# Fitting a minibinder to a MerR-type domain

A phenylalanine stands out from one helix of the target, its ring covered by side chains from the starting binder, with arginine and lysine close by. The target is an HTH MerR-type domain-containing protein from Alphaproteobacteria, possibly just one domain of it, and the binder is a helical protein of 91 residues. Structures and binding changes alike are computed, not measured.

Target: MLKSDSAFKTISEVSHVLEIPHHILRFWELKFTQLSPLKMGGGRRYYRPEDIKLLTRLKELIYSDGLTIKGVKKLIKDKGIKAVLNKNNTDLILNDVNTDKINLLSELKDIRNILKEAI

Starting binder: KKEEEKKRFFRVLYLALKRKIRKLKKKKKKGKGDDDDDDEIDVLEDIAKAAEKYIEDSGDESAENYEKIADKLDDDDVDDLIELFFILQMK

Predicted complex (target, then binder):
């Protein structure tokens, strides 16, 4: 069943569309105040299209660009949420951020590769 | 060595999560807990439960070294460990 782009999505629907487990989505809610899902009757969470856009962008920044949550928070603080959401600005944003803090993930690179091979 | 690093990661992550959960529950008991604290406890417990699956087959119960490592981690360190665990799950 297709929903419109303006429709609210449940956490299960977002989890399936973005391929992100429930506990990760809930964890990112705790870490990013810009995520403010609506809590409705029955205790269900509903994500707006803007929330889904931010979640998609977070996945890209963390997975593809190798940023930590701390690094993404700093980008949002320094550049603003609109700049971070704009995919076309990624190279400029990363050049302006302190690379030593972003490169914490590179120090974990060997651990990550070891864990990938062990699985 | 790779297998030992994997065991260390999951053990340290689990212990760090348990310590943070314990601190949050203690804060709620002594002081003013709020609904945001309850949500954090639930999320961290779900993450710890997921991580526990990776360590239950291990017979290594030498917790002292892992606890010393977990004691040195701040909240940002724990967030980094959680994020790395998520990256492993999304593969």
């Amino acid at each position: 069943m297709l929903k419109s782009d303006s429709a609210f999505k449940t956490i299960s629907e977002v989890s399936h569309v973005l391929e992100i487990p429930h506990h990760i989505l809930r964890f990112w809610e705790l870490k990013f105040t810009q995520l403010s899902p609506l809590k409705m009757g029955g205790g269900r969470r509903y994500y707006r299209p803007e929330d889904i856009k931010l979640l998609t962008r977070l996945k890209e920044l963390i997975y593809s660009d190798g940023l930590t949550i701390k690094g993404v928070k700093k980008l949002i603080k320094d550049k603003g949420i609109k700049a971070v959401l704009n995919k076309n600005n990624t190279d400029l944003i990363l050049n302006d951020v302190n690379t030593d803090k972003i490169n914490l993930l590179s120090e974990l690179k060997d651990i990550r590769n070891i864990l990938k091979e062990a699985i | 060595k790779k297998e030992e690093e994997k065991k260390r990661f999951f053990r340290v992550l689990y212990l760090a999560l348990k310590r943070k959960i314990r601190k949050l529950k203690k804060k709620k008991k002594k002081g003013k807990g709020d609904d945001d604290d309850d949500d954090e406890i639930d999320v961290l417990e779900d993450i710890a439960k997921a991580a526990e699956k990776y360590i239950e087959d291990s017979g290594d119960e030498s917790a002292e070294n892992y606890e010393k490592i977990a004691d040195k981690l701040d909240d940002d360190d724990v967030d980094d460990l959680i994020e790395l665990f998520f990256i492993l799950q999304m593969k």

Each mutant is built on the running best and compared with it. Substitutions always refer to the binder.

## p.Lys2Val

Does valine suit the start of helix 1?

Result: Predicted binding is essentially unchanged. Neither lysine nor valine keeps steady contact with the target here, and the starting design remains the running best.

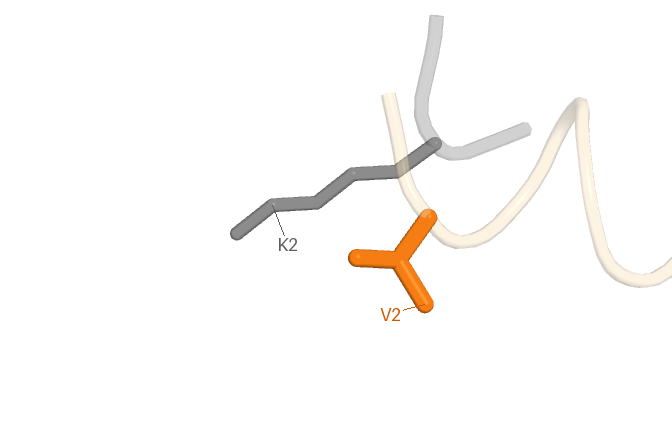
In p.Lys2Val, no target residue is near enough to draw; close-ups show old side chains gray, new ones orange and target residues blue. In every panel, a dashed line is a polar contact in that particular model; the description keeps to bonds found in a majority of the models.

## p.Phe9Ile/p.Val43His/p.Met90Tyr

What follows from reshaping hydrophobic side chains on three helices?

Result: The mutant is predicted to bind far worse, with no reliable docking position. Previously, binder Phe9 met target Leu115, binder Val43 met target Arg26, Phe27 and Leu30, and binder Met90 met target Tyr63. Histidine may fit poorly in valine's place, but no substitution is isolated.

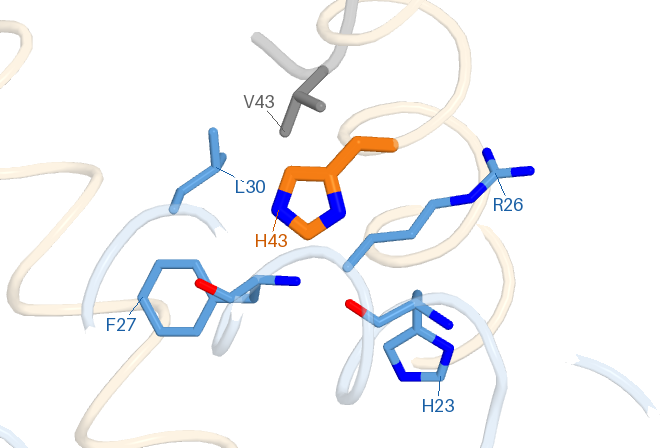
The p.Val43His site with target His23, Arg26, Phe27 and Leu30.

## p.Lys20Tyr

What if a helix 1 lysine becomes an uncharged aromatic?

Result: The modelled interaction gets weaker. Binder Lys20 lies near the similarly charged target Lys31, whereas tyrosine makes no lasting contact. Removing a repulsion would ordinarily help, so the contacts leave this unexplained.

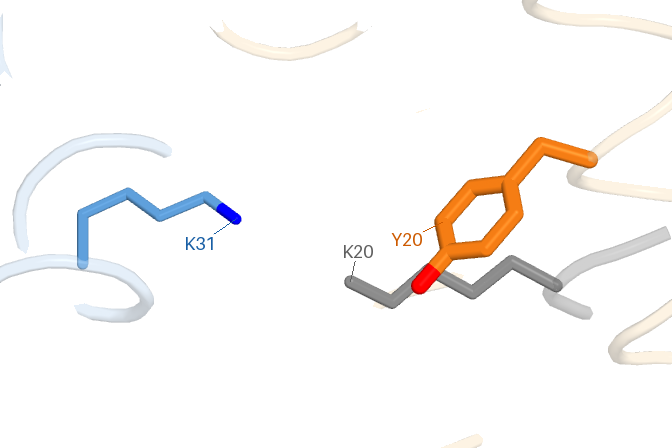
The p.Lys20Tyr site with target Lys31.

## p.Phe9Met/p.Val43Phe/p.Ile87Ala/p.Met90Ile

Can these hydrophobic residues be exchanged for others?

Result: The mutant falls far behind in the prediction, and its placement is uncertain. Binder Ile87 and Met90 originally share target Tyr63. Alanine offers less surface there, while phenylalanine at binder position 43 may crowd target Phe27; either could contribute.

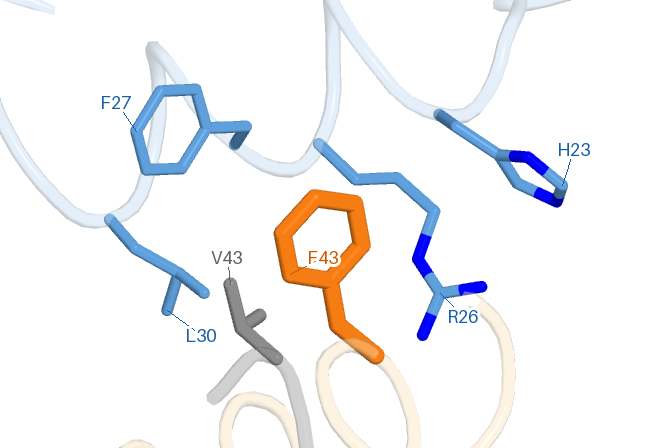
The p.Val43Phe site with target His23, Arg26, Phe27 and Leu30.

## p.Glu40Asp/p.Ile82Phe/p.Leu88Val

How do two shorter side chains and a new ring fare?

Result: Predicted binding is much worse, and no convincing complex forms. Before, binder Glu40 rests on target Leu30, binder Ile82 on target Phe27, and binder Leu88 has no regular partner. The ring may be too bulky, though it is not tested alone.

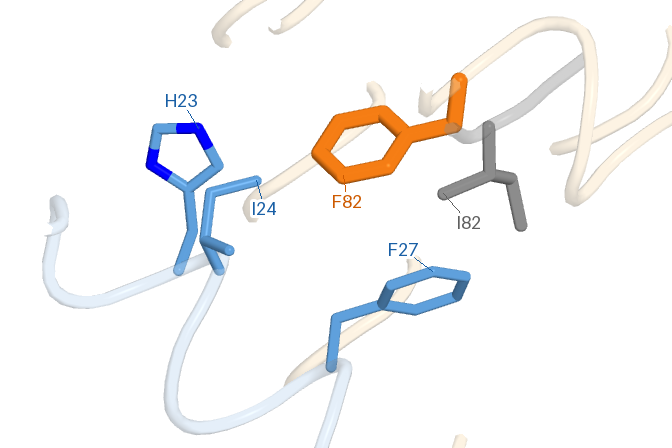
The p.Ile82Phe site with target His23, Ile24 and Phe27.

## p.Glu40Asp/p.Asp79Tyr/p.Glu83Trp

What happens when two helix 4 acids turn aromatic and a helix 2 acid shortens?

Result: The modelled interaction becomes far weaker, with no dependable arrangement. Binder Asp79 had covered target Phe27 and paired with target Lys31, a salt bridge tyrosine cannot make. Tryptophan may also overfill the space binder Glu83 occupied beside target Ile62.

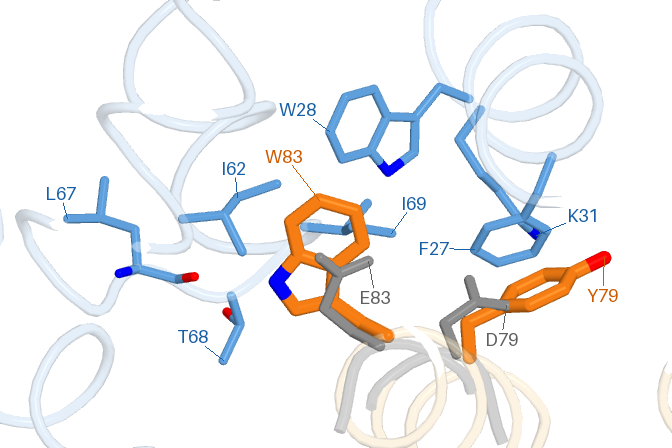
The p.Asp79Tyr/p.Glu83Trp sites, overlaid on the earlier pose, with target Phe27, Trp28, Lys31, Ile62 and Ile69.

## p.Lys2Arg/p.Asp76Lys/p.Ile82Glu

How does the binder respond to rearranged charges?

Result: It comes out far behind in the prediction and cannot be placed with confidence. Binder Asp76 had formed a salt bridge with target Lys70, which lysine would repel. Glutamate at binder position 82 would put charge against target Phe27. Both are plausible causes.

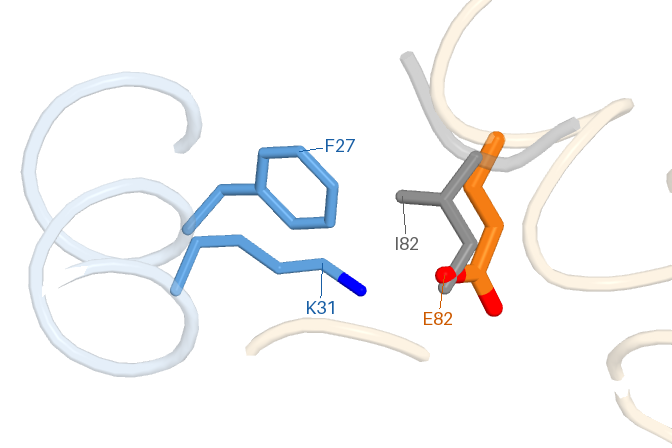
The p.Ile82Glu site with target Phe27 and Lys31.

## p.Asp80Asn

Does it matter whether this helix 4 residue is an acid or an amide?

Result: The mutant is predicted to bind better and becomes the running best. Binder Asp80 only grazes target Thr68, but asparagine settles against target Leu104. Binder Glu83 also reaches that leucine, and binder Phe9 gains target Arg112. A neutral amide is probably easier to bury beside leucine than a charged group.

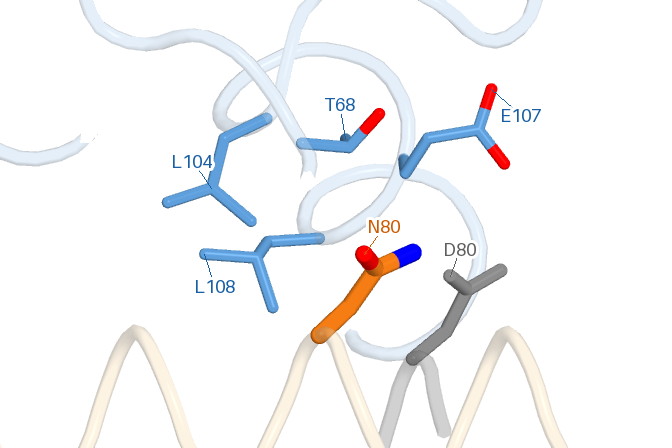
The p.Asp80Asn site with target Thr68, Leu104, Glu107 and Leu108.

## p.Phe86Trp

What does a larger ring do on helix 4?

Result: The prediction stays about level, so the substitution is not kept. Binder Phe86 touches target His23 and Ile24; tryptophan trades His23 for Pro21, Trp28, Ile62 and Tyr63. Meanwhile, binder Ile69 loses target Ile114, which may offset the wider coverage.

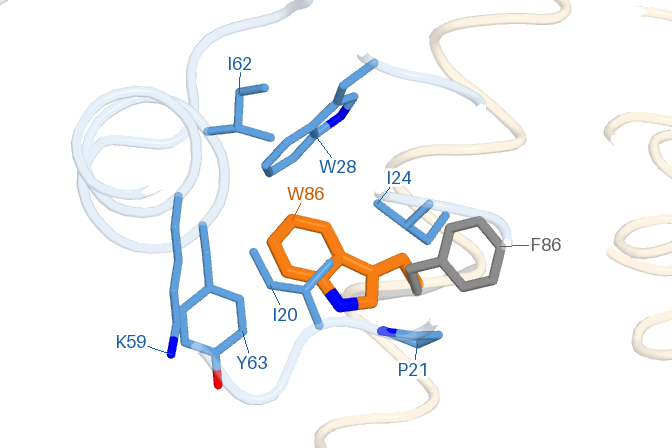
The p.Phe86Trp site with target Pro21, Ile24, Trp28, Ile62 and Tyr63.

## p.Asp39Glu/p.Glu83Met/p.Phe86Trp

And that tryptophan alongside a methionine and a longer acid?

Result: The modelled interaction gets stronger, and all three carry forward. Binder Glu83 had hydrogen-bonded to the backbone of target Ile69. Methionine gives that up but nestles among target Ile24, Phe27, Trp28, Ile62 and Ile69, a greasy pocket that should suit a flexible, nonpolar chain.

Binder Glu39 keeps the salt bridge to target Arg45, swaps target Lys39 for Arg26, and touches target Leu30. Since tryptophan alone changes little, the gain probably needs at least one of its companions.

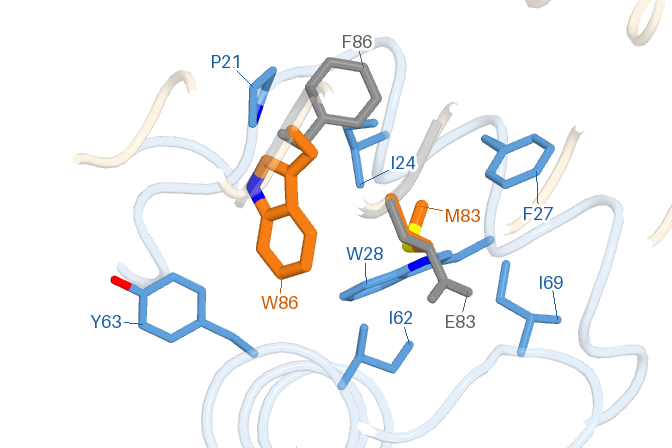
The p.Glu83Met/p.Phe86Trp sites with target Ile24, Phe27, Trp28, Ile62, Tyr63 and Ile69.

## p.Asp34Thr/p.Asp37Glu/p.Glu45Lys

Does altering acids in helix 2 and the preceding loop matter?

Result: Predicted binding hardly moves, and the running best stands. None of these positions steadily engages the target, before or after.

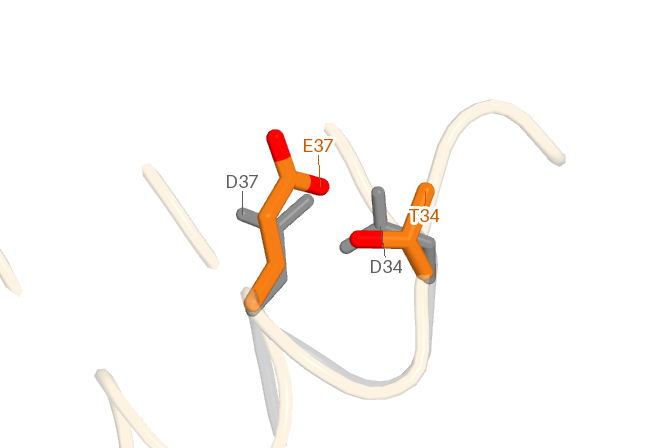
The p.Asp34Thr/p.Asp37Glu sites, with no target residue close enough to show.

## p.Leu84Lys

Can lysine stand in for a helix 4 leucine?

Result: The two designs are about even in the prediction, and leucine stays. Both residues lie against target Leu108, lysine presumably using its hydrocarbon stem. Binder Arg8 gains target Ile119, while binder Glu5 and Phe9 lose some packing.

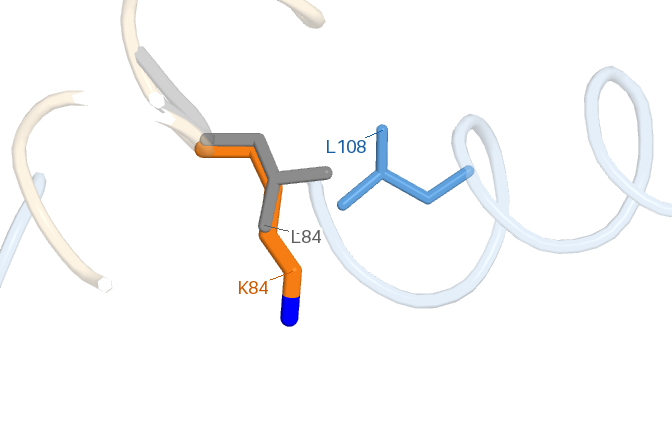
The p.Leu84Lys site with target Leu108.

## p.Glu40Ala

What does trimming this helix 2 glutamate do?

Result: The modelled interaction is about as strong, and the running best is unchanged. Alanine only brushes target Leu30, where glutamate had packed, and binder Glu5 loses its salt bridge to target Arg112. Neither contact appears essential.

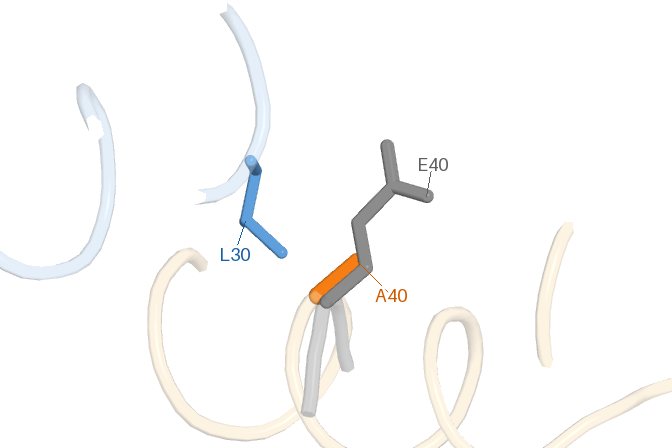
The p.Glu40Ala site with target Leu30.

## p.Glu5Trp/p.Glu40Asp/p.Met83Glu

What if glutamate returns to position 83, with changes on helices 1 and 2?

Result: This mutant is predicted to bind worse. Binder Glu83 hydrogen-bonds to target Trp28 but lacks methionine's packing on target Ile24 and Phe27. Binder Trp5 touches target Arg112 without the former salt bridge, and binder Phe9 loses target Ile111, Arg112 and Leu115. Binder Asp40 still meets target Leu30, so the other changes are likelier causes.

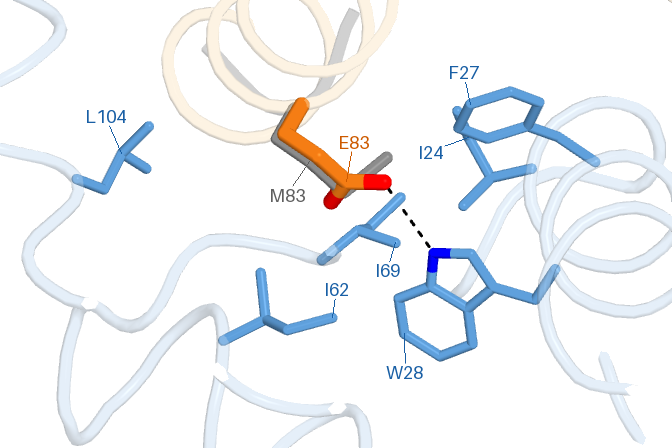
The p.Met83Glu site with target Ile24, Phe27, Trp28, Ile62 and Ile69.

## p.Lys1Ser/p.Glu4Lys/p.Arg8Asn/p.Ser62Asn

What comes of polar exchanges near the N-terminus and in a loop?

Result: The mutant comes out ahead in the prediction and becomes the running best. Binder Asn62 reaches target Ile119, where serine had no steady partner, and binder Asp77 no longer sits near the like charge of target Glu107. Binder positions 1 and 4 remain unengaged, and position 8 still skims target Leu115 and Ile119. No single substitution can be credited.

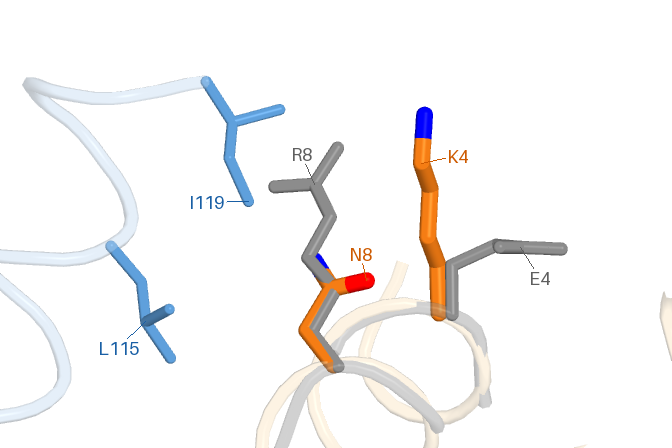
The p.Glu4Lys/p.Arg8Asn sites with target Leu115 and Ile119.

## p.Asp46Gln/p.Ile69Glu/p.Met83Trp/p.Trp86Thr

What if tryptophan moves along helix 4 while charges change elsewhere?

Result: The modelled interaction weakens sharply. Binder Trp83 turns toward target Leu67, Thr68 and Leu104, leaving Ile24, Phe27 and Trp28. Binder Thr86 retains only target Ile24 and Tyr63. Binder Gln46 loses aspartate's salt bridge to target Arg26, and binder Glu69 gives up target Leu115 while approaching the like-charged target Glu117. Poorer pocket filling and charge matching probably both contribute.

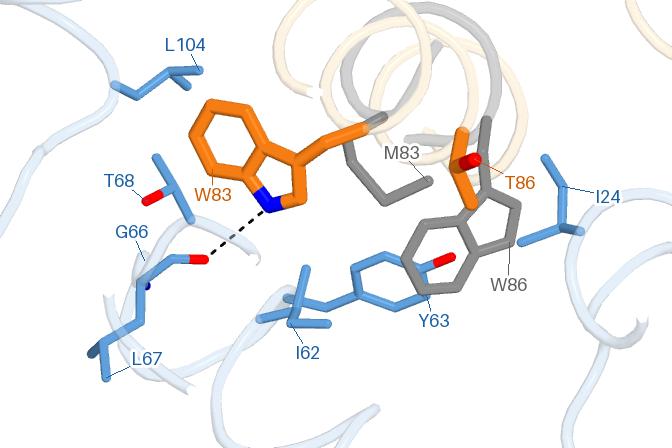
The p.Met83Trp/p.Trp86Thr sites with target Ile24, Ile62, Tyr63, Leu67, Thr68 and Leu104.

## p.Leu84Ile

Does the branching of this side chain matter?

Result: Predicted binding is much the same, and leucine is retained. Isoleucine likewise rests on target Leu108, suggesting that this contact needs hydrocarbon more than a precise shape.

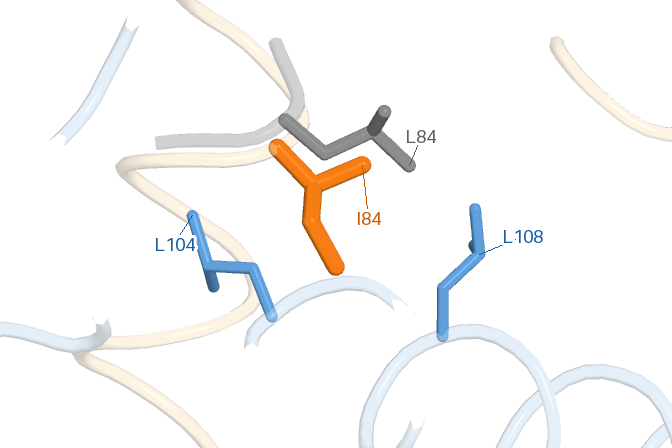
The p.Leu84Ile site with target Leu104 and Leu108.

## p.Glu5Leu/p.Phe9Ile/p.Asp34Thr

How do aliphatic residues on helix 1 fare with a loop threonine?

Result: The prediction shows no clear difference, so the running best stays. Binder Leu5 loses glutamate's salt bridge to target Arg112. Binder Ile9 keeps target Leu115 but not Ile111 or Arg112, and binder Thr34 remains unengaged. This edge of the interface seems forgiving.

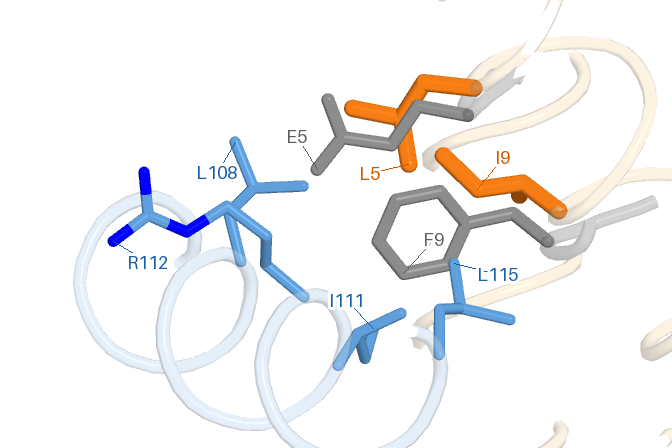
The p.Glu5Leu/p.Phe9Ile sites with target Leu108, Ile111, Arg112 and Leu115.

## What the target wants

The overall best carries p.Lys1Ser/p.Glu4Lys/p.Arg8Asn/p.Asp39Glu/p.Ser62Asn/p.Asp80Asn/p.Glu83Met/p.Phe86Trp. Its interface is modelled with confidence, and it is predicted to bind far better than the starting design.

Final binder: SKEKEKKNFFRVLYLALKRKIRKLKKKKKKGKGDDDDDEEIDVLEDIAKAAEKYIEDSGDENAENYEKIADKLDDDDVDNLIMLFWILQMK

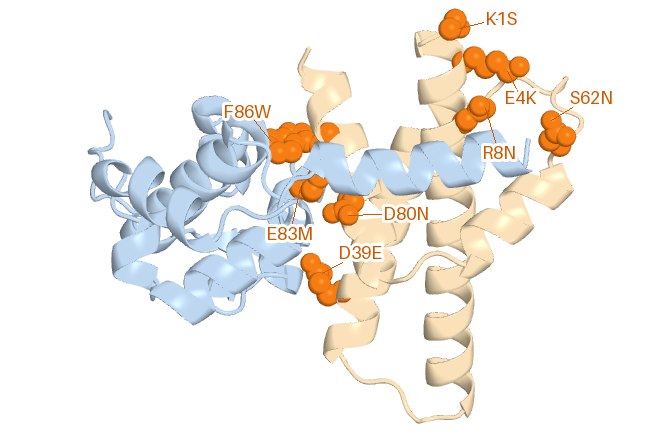
The final complex, target pale blue and binder pale orange, with side chains that differ from the start as orange spheres.

The predictions favor a nonpolar center: binder Met83 and Trp86 against target Ile24, Trp28 and Ile62; binder Val43, Ile47 and Ile82 around target Phe27; and binder Ile87 and Met90 on target Tyr63. Around it they favor acids, with binder Glu39, Asp46, Asp76 and Asp79 pairing with target Arg45, Arg26, Lys70 and Lys31.

The target's C-terminal helix takes neutral Asn80 from the binder beside its Leu104, and hydrophobic binder residues at 9, 69, 81 and 84. Binder positions 9 and 84 tolerate some variety.

The predictions argue against bulky rings at binder positions 43, 82 and 83, charge at 69 and 82, a small residue at 86, and losing the acids at 46, 76 and 79. These warnings all come from combined substitutions, so each remains an inference.